The target is a DUF4145 domain-containing protein from Pseudomonas: MNVESIEKDFRTLVEGETDLLNLVVKLHFSIDKVLDKTLFEALPMANVMELRRVSFLLKFDFLSALGVLSSDVRKFFDYCNGIRNTFAHNPYAIFSDKDVSKAKSLLLSHQCSVVPKSFRTEKNSVEVLKTLFTVCFLQVVVSYEDLCRKKVLNLITSEMTYEAAVGKERKFQGKKSVHEEFEHRCVERLGVLYPAIKSGEYYNKAIFK

The starting design is a 66-residue minibinder: MSKRFKRKARADLKRARRKLVKTFGEDEPPIFTEDFIDDFVDNSSKEQIQNLIDFLAELDIERFLS

The two are predicted to dock like this:
């Protein structure tokens, strides 16, 4: 089944957007959708929650309480949410030079690995705004992927522990070691349960490691 | 099978379980619960118990996470 990557959907949604209000709304919405997706995976009975009734920051706070997102980055999400609220209340709102300076100060203080080298000298308010929201978006994506991978690892660990306990033969196809069989099962199960998560690609885009 | 062996096996398996719980960062235990360990040690052969201990010693989840 063809499932588009979370990053590809993000780029498609915001590509070519020139209206500042529409851009802020799309960027905020993209983060909100990944927060929903992450909560759905993090909560044992997520189906009983009305996520559309949960605020953006409350979603972040739930994930932080669950250990999925670090409280150290809450200030970025709070600032993004404040920007979206400002634009929602004022159709003539701008992202001023003061706003640009604040966003830069915030992002540079955390030495984010995905911030391009040109960001230090970037003066275009739209590009600074995109960078701020993109960092938040990617942070949630990485946390989502880590959560999904950990769930698969836990599932395979439980299965192989049970097999070892009941005396199942540990000779695996091709006479793999326990560790090789574990890795093989994890990769296969990840592809079945979370086909949108492509192995290797997201490991190379660590943000706040 | 000696009481000394069973006591050490329970301790080894519970230690391995605690390592798994720490690795996954969750309060919920895997299928590999303390109650499961107690029942398994009490109701299994020495060979079965040693097989599980050996399996857990070979398993290196941290290598996969790093």
């Amino acid at each position: 089944m063809n499932v588009e990557s979370i990053e590809k959907d993000f780029r498609t949604l915001v590509e070519g957007e020139t209206d500042l209000l529409n851009l802020v709304v799309k960027l905020h919405f993209s983060i909100d959708k990944v927060l929903d997706k992450t909560l759905f995976e993090a909560l044992p009975m997520a189906n009983v929650m009305e996520l559309r009734r949960v605020s953006f920051l409350l979603k972040f706070d739930f994930l932080s309480a669950l250990g999925v997102l670090s409280s150290d980055v809450r200030k970025f999400f709070d600032y993004c949410n404040g920007i979206r609220n400002t634009f929602a209340h004022n159709p003539y709102a701008i992202f001023s030079d003061k706003d640009v300076s604040k966003a830069k100060s915030l992002l540079l203080s955390h030495q984010c690995s995905v911030v391009p080298k040109s960001f230090r000298t970037e003066k275009n308010s739209v590009e600074v705004l995109k960078t701020l929201f993109t960092v938040c978006f990617l942070q949630v994506v990485v946390s989502y992927e880590d959560l999904c991978r950990k769930k698969v690892l836990n599932l395979i660990t439980s299965e192989m522990t049970y097999e070892a306990a009941v005396g199942k033969e540990r000779k695996f196809q091709g006479k793999k070691s326990v560790h090789e069989e574990f890795e093989h099962r994890c990769v296969e199960r990840l592809g079945v349960l979370y086909p949108a998560i492509k192995s290797g690609e997201y490991y190379n885009k660590a943000i706040f490691k | 099978m000696s009481k000394r062996f069973k006591r050490k096996a329970r301790a080894d398996l519970k230690r391995a379980r605690r390592k798994l719980v720490k690795t996954f960062g969750e309060d919920e235990p895997p299928i590999f619960t303390e109650d499961f360990i107690d029942d398994f040690v009490d109701n299994s052969s020495k060979e079965q118990i040693q097989n599980l201990i050996d399996f857990l010693a070979e398993l290196d989840i941290e290598r996969f996470l790093s």

The site spans a helical stretch of the target from Lys150 to Ala165 and a second patch from Ser177 to Glu183. Structures and outcomes alike are computed, not measured, so every verdict on binding is a prediction from a modeled interface.

Each variant is made from the best design so far, the template, and compared with it. Changed residues always belong to the binder.

## Variant 1: Positions 36, 60 and 63

Phe36 changes to Ile, Asp60 to Glu and Arg63 to Tyr. Originally, Phe36 rests on the target's Ala165, Asp60 grazes its His179, and Arg63 lies against that histidine and hydrogen-bonds to it. The combination is predicted to be damaging and is dropped. No reliable bound structure emerges, and the blame cannot be assigned to one change.

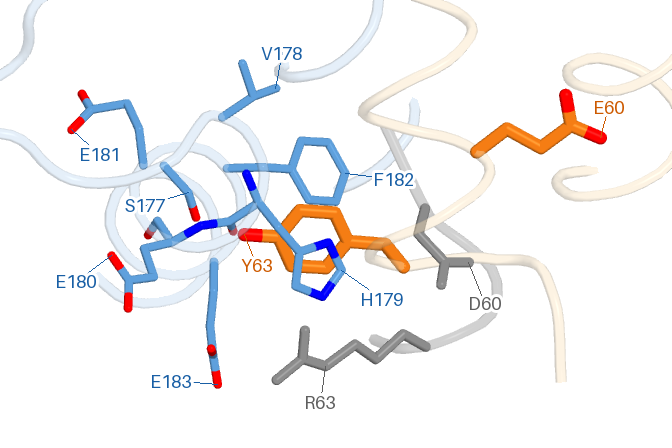
Arg63 to Tyr and Asp60 to Glu, overlaid on the template's pose near target His179, with old side chains gray, new ones orange and target residues blue. Dashes in these pictures mark polar contacts in a single prediction; the discussion ignores those that don't recur across predictions.

## Variant 2: Leu52 to Phe

Leu52, in the binder's third helix, sits against the target's Ala164 and Ala165. With Phe there, predicted affinity falls, so Leu stays. The variant's placement is uncertain, leaving no contacts to explain the loss.

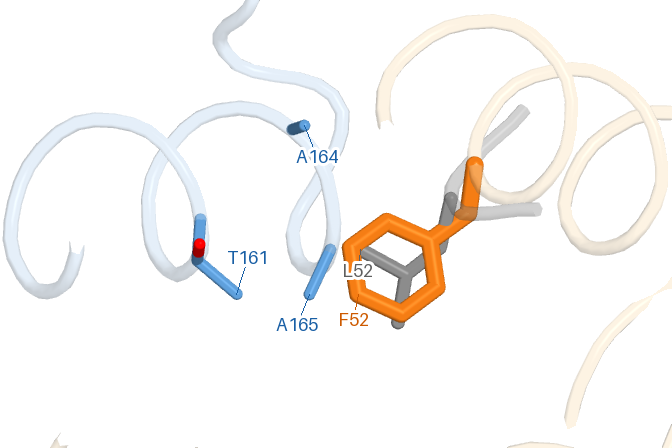
Leu52 to Phe beside target Thr161, Ala164 and Ala165.

## Variant 3: Ile31 to Asp

The loop residue Ile31 touches the target's Ser158. Asp is computed to be unfavorable and is not kept. There is no dependable model of this complex, but a charge may be costly where a nonpolar side chain met the target.

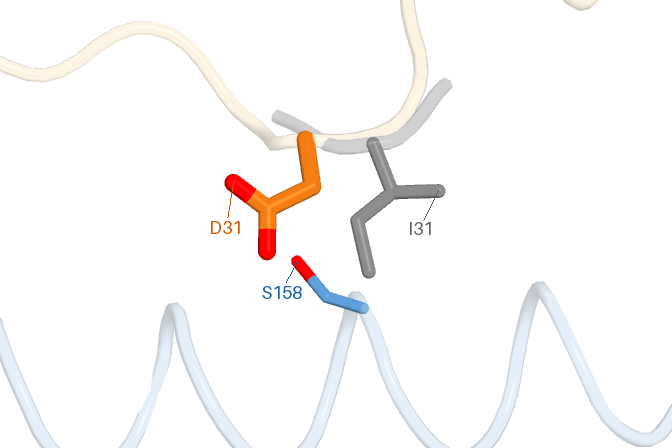
Ile31 to Asp beside target Ser158.

## Variant 4: Phe64 to Tyr

Near the binder's C-terminus, Phe64 nestles against the target's Leu153, Phe182 and Glu183. With Tyr, predicted affinity rises sharply, and this becomes the template.

The ring keeps those partners, adds target His179 and Ile207, and gains a hydrogen bond to His179. Nearby, binder Glu58 now hydrogen-bonds to the backbone of target Val178, which binder Leu59 also touches. The hydroxyl probably adds a polar anchor while preserving the aromatic fit.

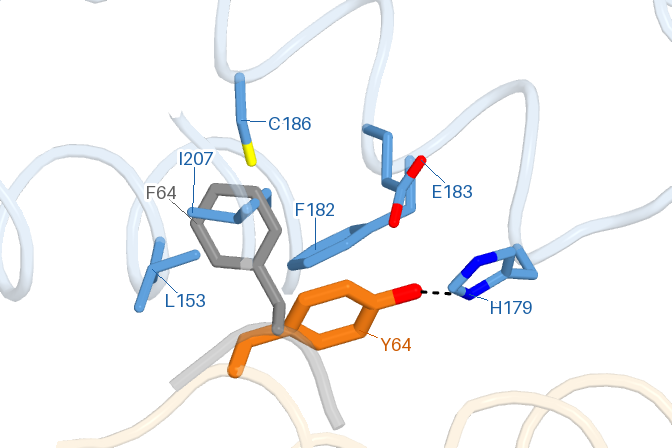
Phe64 to Tyr among target Leu153, His179, Phe182, Glu183 and Ile207.

## Variant 5: Pro30 to Asn

Pro30, in a loop, only brushes the target's Ser158. Asn is predicted to be tolerated, but brings no gain and is not adopted. Its contact is equally faint, suggesting a peripheral position.

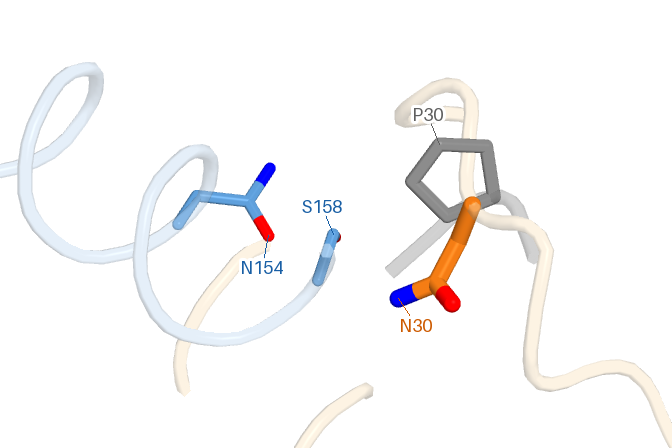
Pro30 to Asn near target Asn154 and Ser158.

## Variant 6: Asn51 to Asp

From the third helix, Asn51 hydrogen-bonds to the backbone of target Ala164. The change to Asp is predicted to be harmful, and Asn remains.

Asp trades that bond for a salt bridge with target Arg170. An amide can donate a hydrogen bond to a backbone carbonyl, whereas a carboxylate cannot, and the new charge pair apparently fails to compensate.

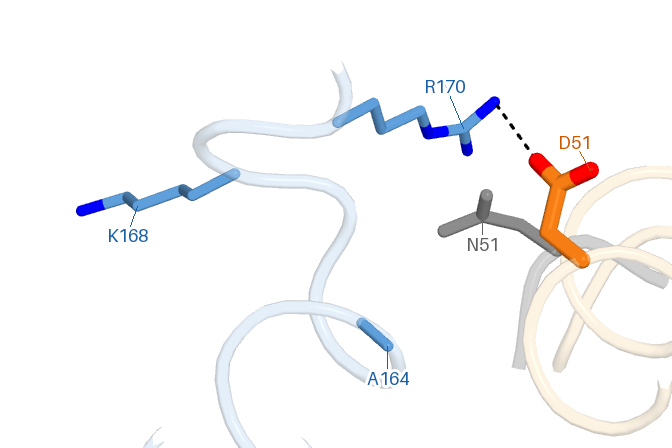
Asn51 to Asp with target Ala164, Lys168 and Arg170.

## Variant 7: Arg63 to Phe

Arg63, in the binder's tail, leans on target His179 and hydrogen-bonds to it. Predicted affinity decreases with Phe, so Arg stays. The ring hardly reaches the histidine and cannot replace the bond. Arginine's flexible reach and polar tip seem to matter, which also fits variant 1.

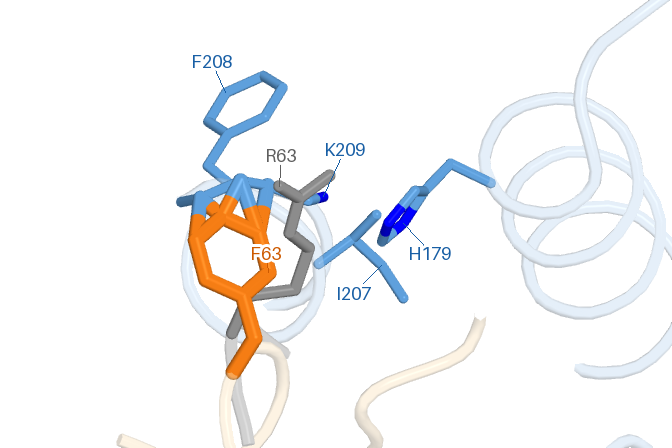
Arg63 to Phe near target His179, Ile207 and Phe208.

## Variant 8: Ile31 to Phe

In the current template, Ile31 lies against the target's Tyr162. Phe is predicted to be advantageous and is carried forward. It contacts both Thr161 and Tyr162, so the larger nonpolar side chain probably covers more of the target helix.

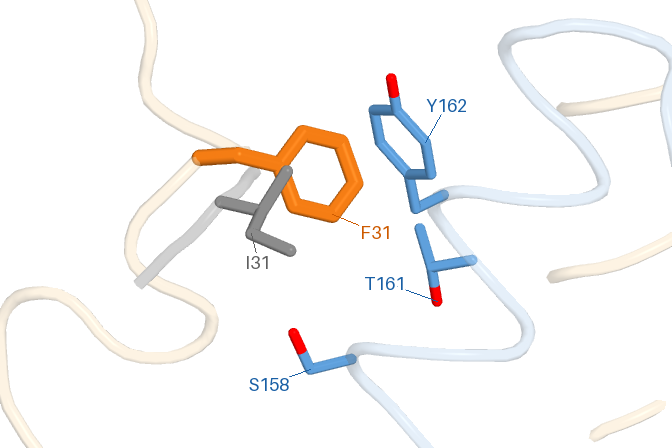
Ile31 to Phe beside target Ser158, Thr161 and Tyr162.

## Variant 9: Glu28 to Gln

The loop residue Glu28 touches and hydrogen-bonds to target Asn154. Gln is predicted to be harmless, and the template stays as it is. The amide makes the same contacts, suggesting that the negative charge is dispensable.

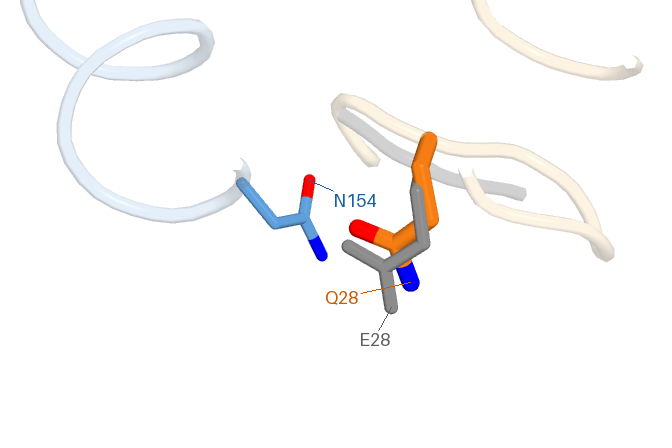
Glu28 to Gln beside target Asn154.

## Variant 10: Positions 24, 52 and 56

This variant changes Phe24 to Ile, Leu52 to Ile and Leu56 to Met. Phe24 spreads across the target's Lys150, Leu153, Asn154 and Thr157, Leu52 meets its Ala164 and Ala165, and Leu56 skims its Thr161. Predicted affinity falls steeply, and all three are discarded.

The binder cannot be placed with confidence. Losing the broad ring may hurt, as may putting beta-branched Ile into helices, but these effects are not separated.

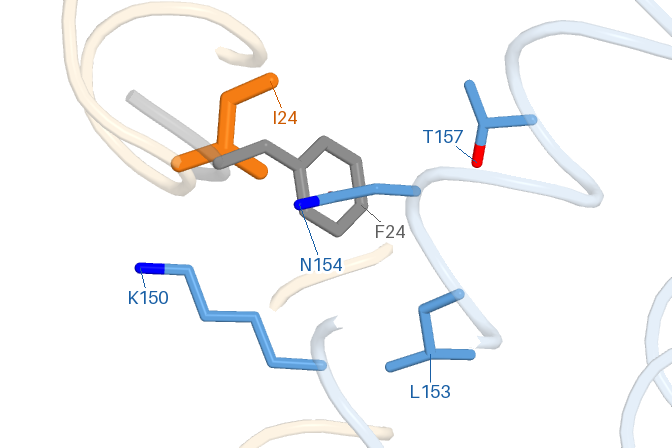
Phe24 to Ile among target Lys150, Leu153, Asn154 and Thr157.

## Variant 11: Leu59 to Phe

At the end of the third helix, Leu59 contacts target Val178 and Phe182. Phe leaves predicted affinity about level, so Leu is retained. The ring also reaches target Thr157, and the backbone of binder Asp60 gains a hydrogen bond to target His179. The contacts do not explain why these additions bring no benefit.

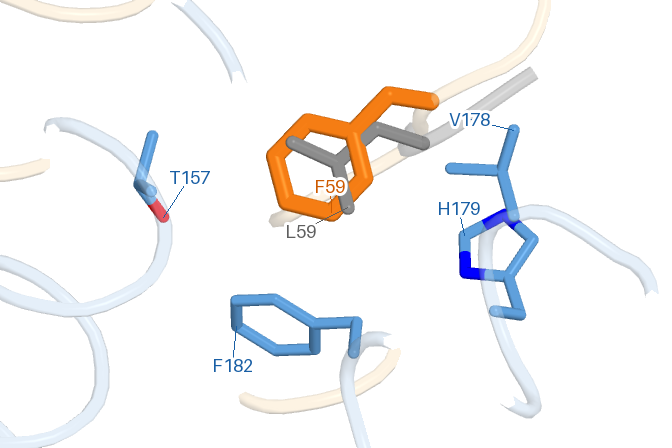
Leu59 to Phe with target Thr157, Val178, His179 and Phe182.

## Variant 12: Phe24 to Tyr

Phe24, in the first helix, covers target Lys150, Leu153, Asn154 and Thr157. Tyr is computed to be neutral and is not taken up. It keeps those contacts and adds hydrogen bonds to Thr157 and the backbone of Leu153. These may only repay the cost of taking the hydroxyl out of water.

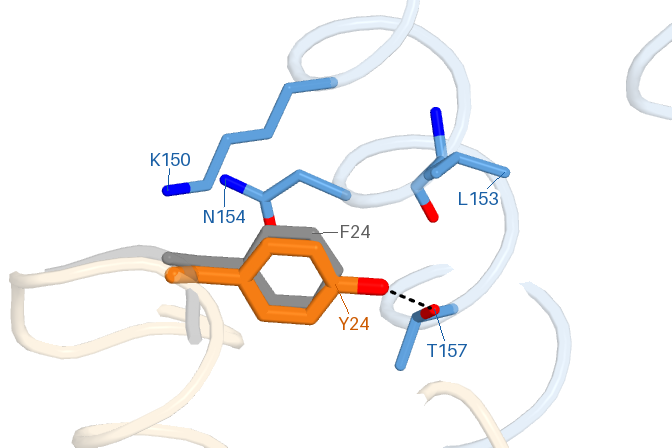
Phe24 to Tyr against target Lys150, Leu153, Asn154 and Thr157.

## Variant 13: Phe40 to Met

Phe40, in the second helix, rests on target Ala165. Met is predicted to be tolerated, though the template keeps Phe. Met touches the same alanine, so nonpolar bulk seems sufficient here without a ring.

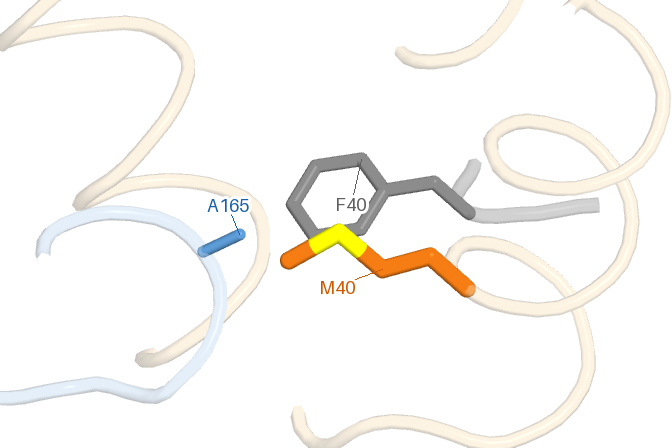
Phe40 to Met beside target Ala165.

## Variant 14: Positions 48, 58 and 64

Gln48 changes to Glu, Glu58 to Gly and Tyr64 to Phe. Gln48 has no lasting target contact, while Glu58 touches target Val178 and bonds to its backbone. Tyr64 meets target Leu153 and Phe182 and hydrogen-bonds to His179 and Glu183. Together the changes are predicted to be severely damaging, and none is kept.

Glu48 stays off the target, Gly58 scarcely reaches Val178, and Phe64 lacks the tyrosine's hydrogen bonds. Binder Asn51, Leu59 and Ile61 lose contacts too. Undoing variant 4 probably contributes, and glycine may also loosen the third helix.

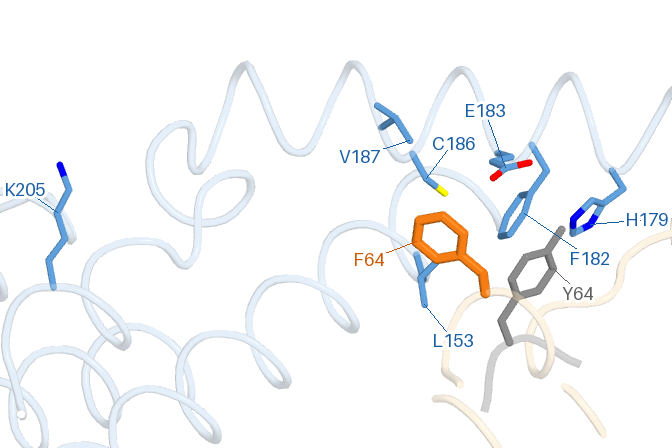
Tyr64 to Phe among target Leu153, His179, Phe182 and Glu183.

## Variant 15: Leu52 to Phe

Leu52 still sits on target Ala164 and Ala165, but the template now carries Phe31 and Tyr64. In this setting, Phe is predicted to be harmless, though it is not adopted.

Phe52 adds target Thr161, and binder Phe31 and Ile61 gain contacts. Meanwhile, binder Phe32 loses Thr161 and binder Asn51 loses its bond to Ala164, so gains and losses may cancel. The contrast with variant 2 suggests that tolerance for this ring depends on the rest of the binder.

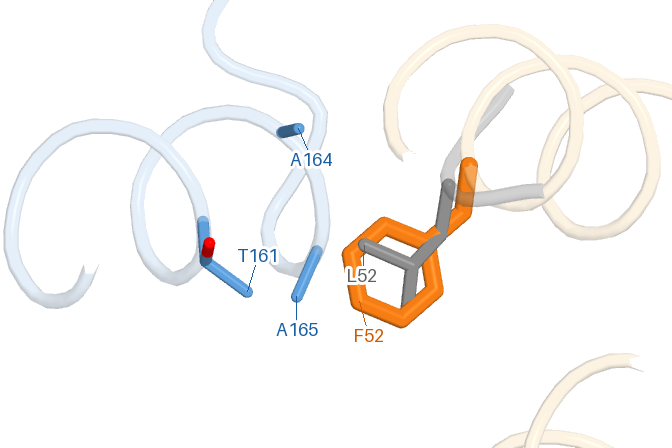
Leu52 to Phe near target Thr161, Ala164 and Ala165.

## Variant 16: Phe31 to Gly

Phe31 lies across target Thr161 and Tyr162. Gly is computed to be unfavorable, so the ring stays. Gly31 makes no persistent contact, and a new hydrogen bond from the backbone of binder Pro30 to target Ser158 apparently cannot make up for it. As with Asp, the likely problem is lost nonpolar surface.

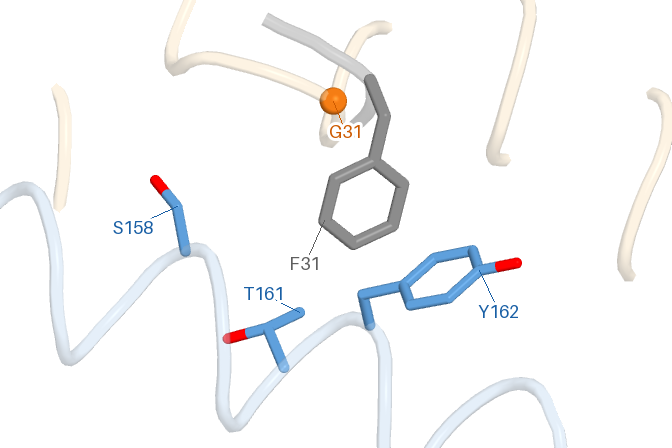
Phe31 to Gly beside target Ser158, Thr161 and Tyr162.

## Variant 17: Positions 27, 28 and 65

Asp27 changes to Gly, Glu28 to Gln and Leu65 to Phe. Of these loop residues, only Glu28 consistently engages the target, at Asn154. The set is predicted to be helpful and becomes the template.

Phe65 settles against target Lys150 and Leu153, while binder Tyr64 eases off Leu153 and His179 but keeps its hydrogen bonds. Gln28 preserves the bond to Asn154, and Gly27 makes no stable contact. Since Gln28 alone was neutral, the new ring is a plausible cause, but an effect of Gly27 on the loop cannot be excluded.

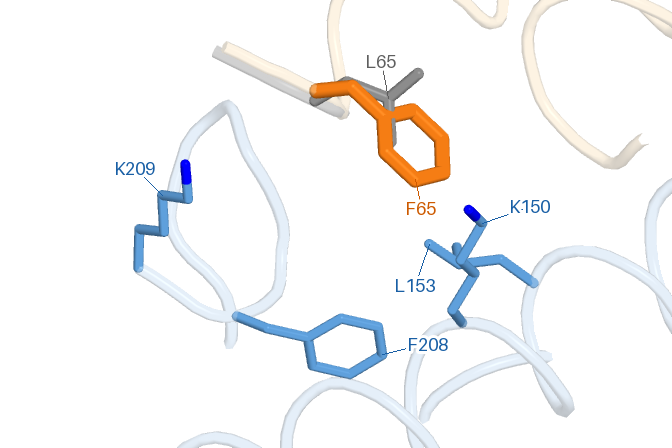
Leu65 to Phe near target Lys150, Leu153, Phe208 and Lys209.

## What this target wants

The best design is variant 17, with a predicted affinity far above that of the start. It combines Asp27 to Gly, Glu28 to Gln, Ile31 to Phe, Phe64 to Tyr and Leu65 to Phe.

Its sequence is: MSKRFKRKARADLKRARRKLVKTFGEGQPPFFTEDFIDDFVDNSSKEQIQNLIDFLAELDIERYFS

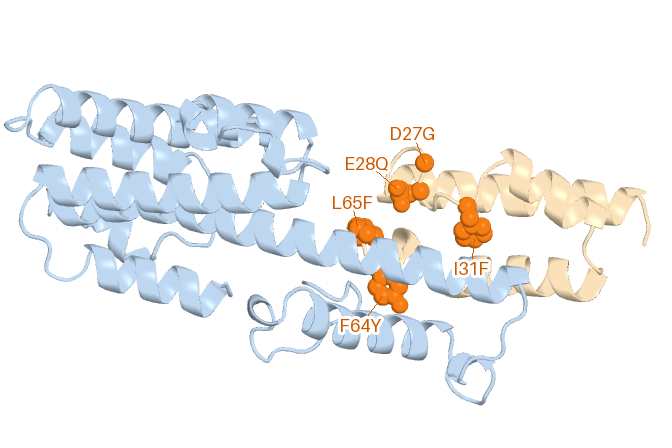
The final complex, with the target pale blue, the binder pale orange and side chains that differ from the start as orange spheres.

The predictions favor broad nonpolar cover along the target helix. Binder Phe24 and Phe65 cover the Lys150 and Leu153 end, Phe31, Phe32 and Phe55 gather around target Thr161, and Phe36, Phe40 and Leu52 meet target Ala165. Position 31 does best with a large aromatic side chain, while 24 accepts Tyr and 40 accepts Met. Phe32 and Phe55 are never varied, so their roles rest on modeled contacts alone.

At the second patch, the predictions favor packing combined with hydrogen bonds. The clearest gain comes from binder Tyr64, whose ring meets target Phe182 and which bonds to His179 and Glu183. Around it, the binder has Arg63 reaching His179, Glu58 bonding to the Val178 backbone, and room for either Leu or Phe at 59.

The predictions argue against Asp or Gly at 31, Phe at 63, and Asp at 51, where Asn can bond to the target's backbone. They also disfavor the combinations that remove the ring at 24, or the side chain at 58 along with the hydroxyl at 64. Extra contacts alone are not enough, as those added at 24, 52 and 59 bring no predicted gain.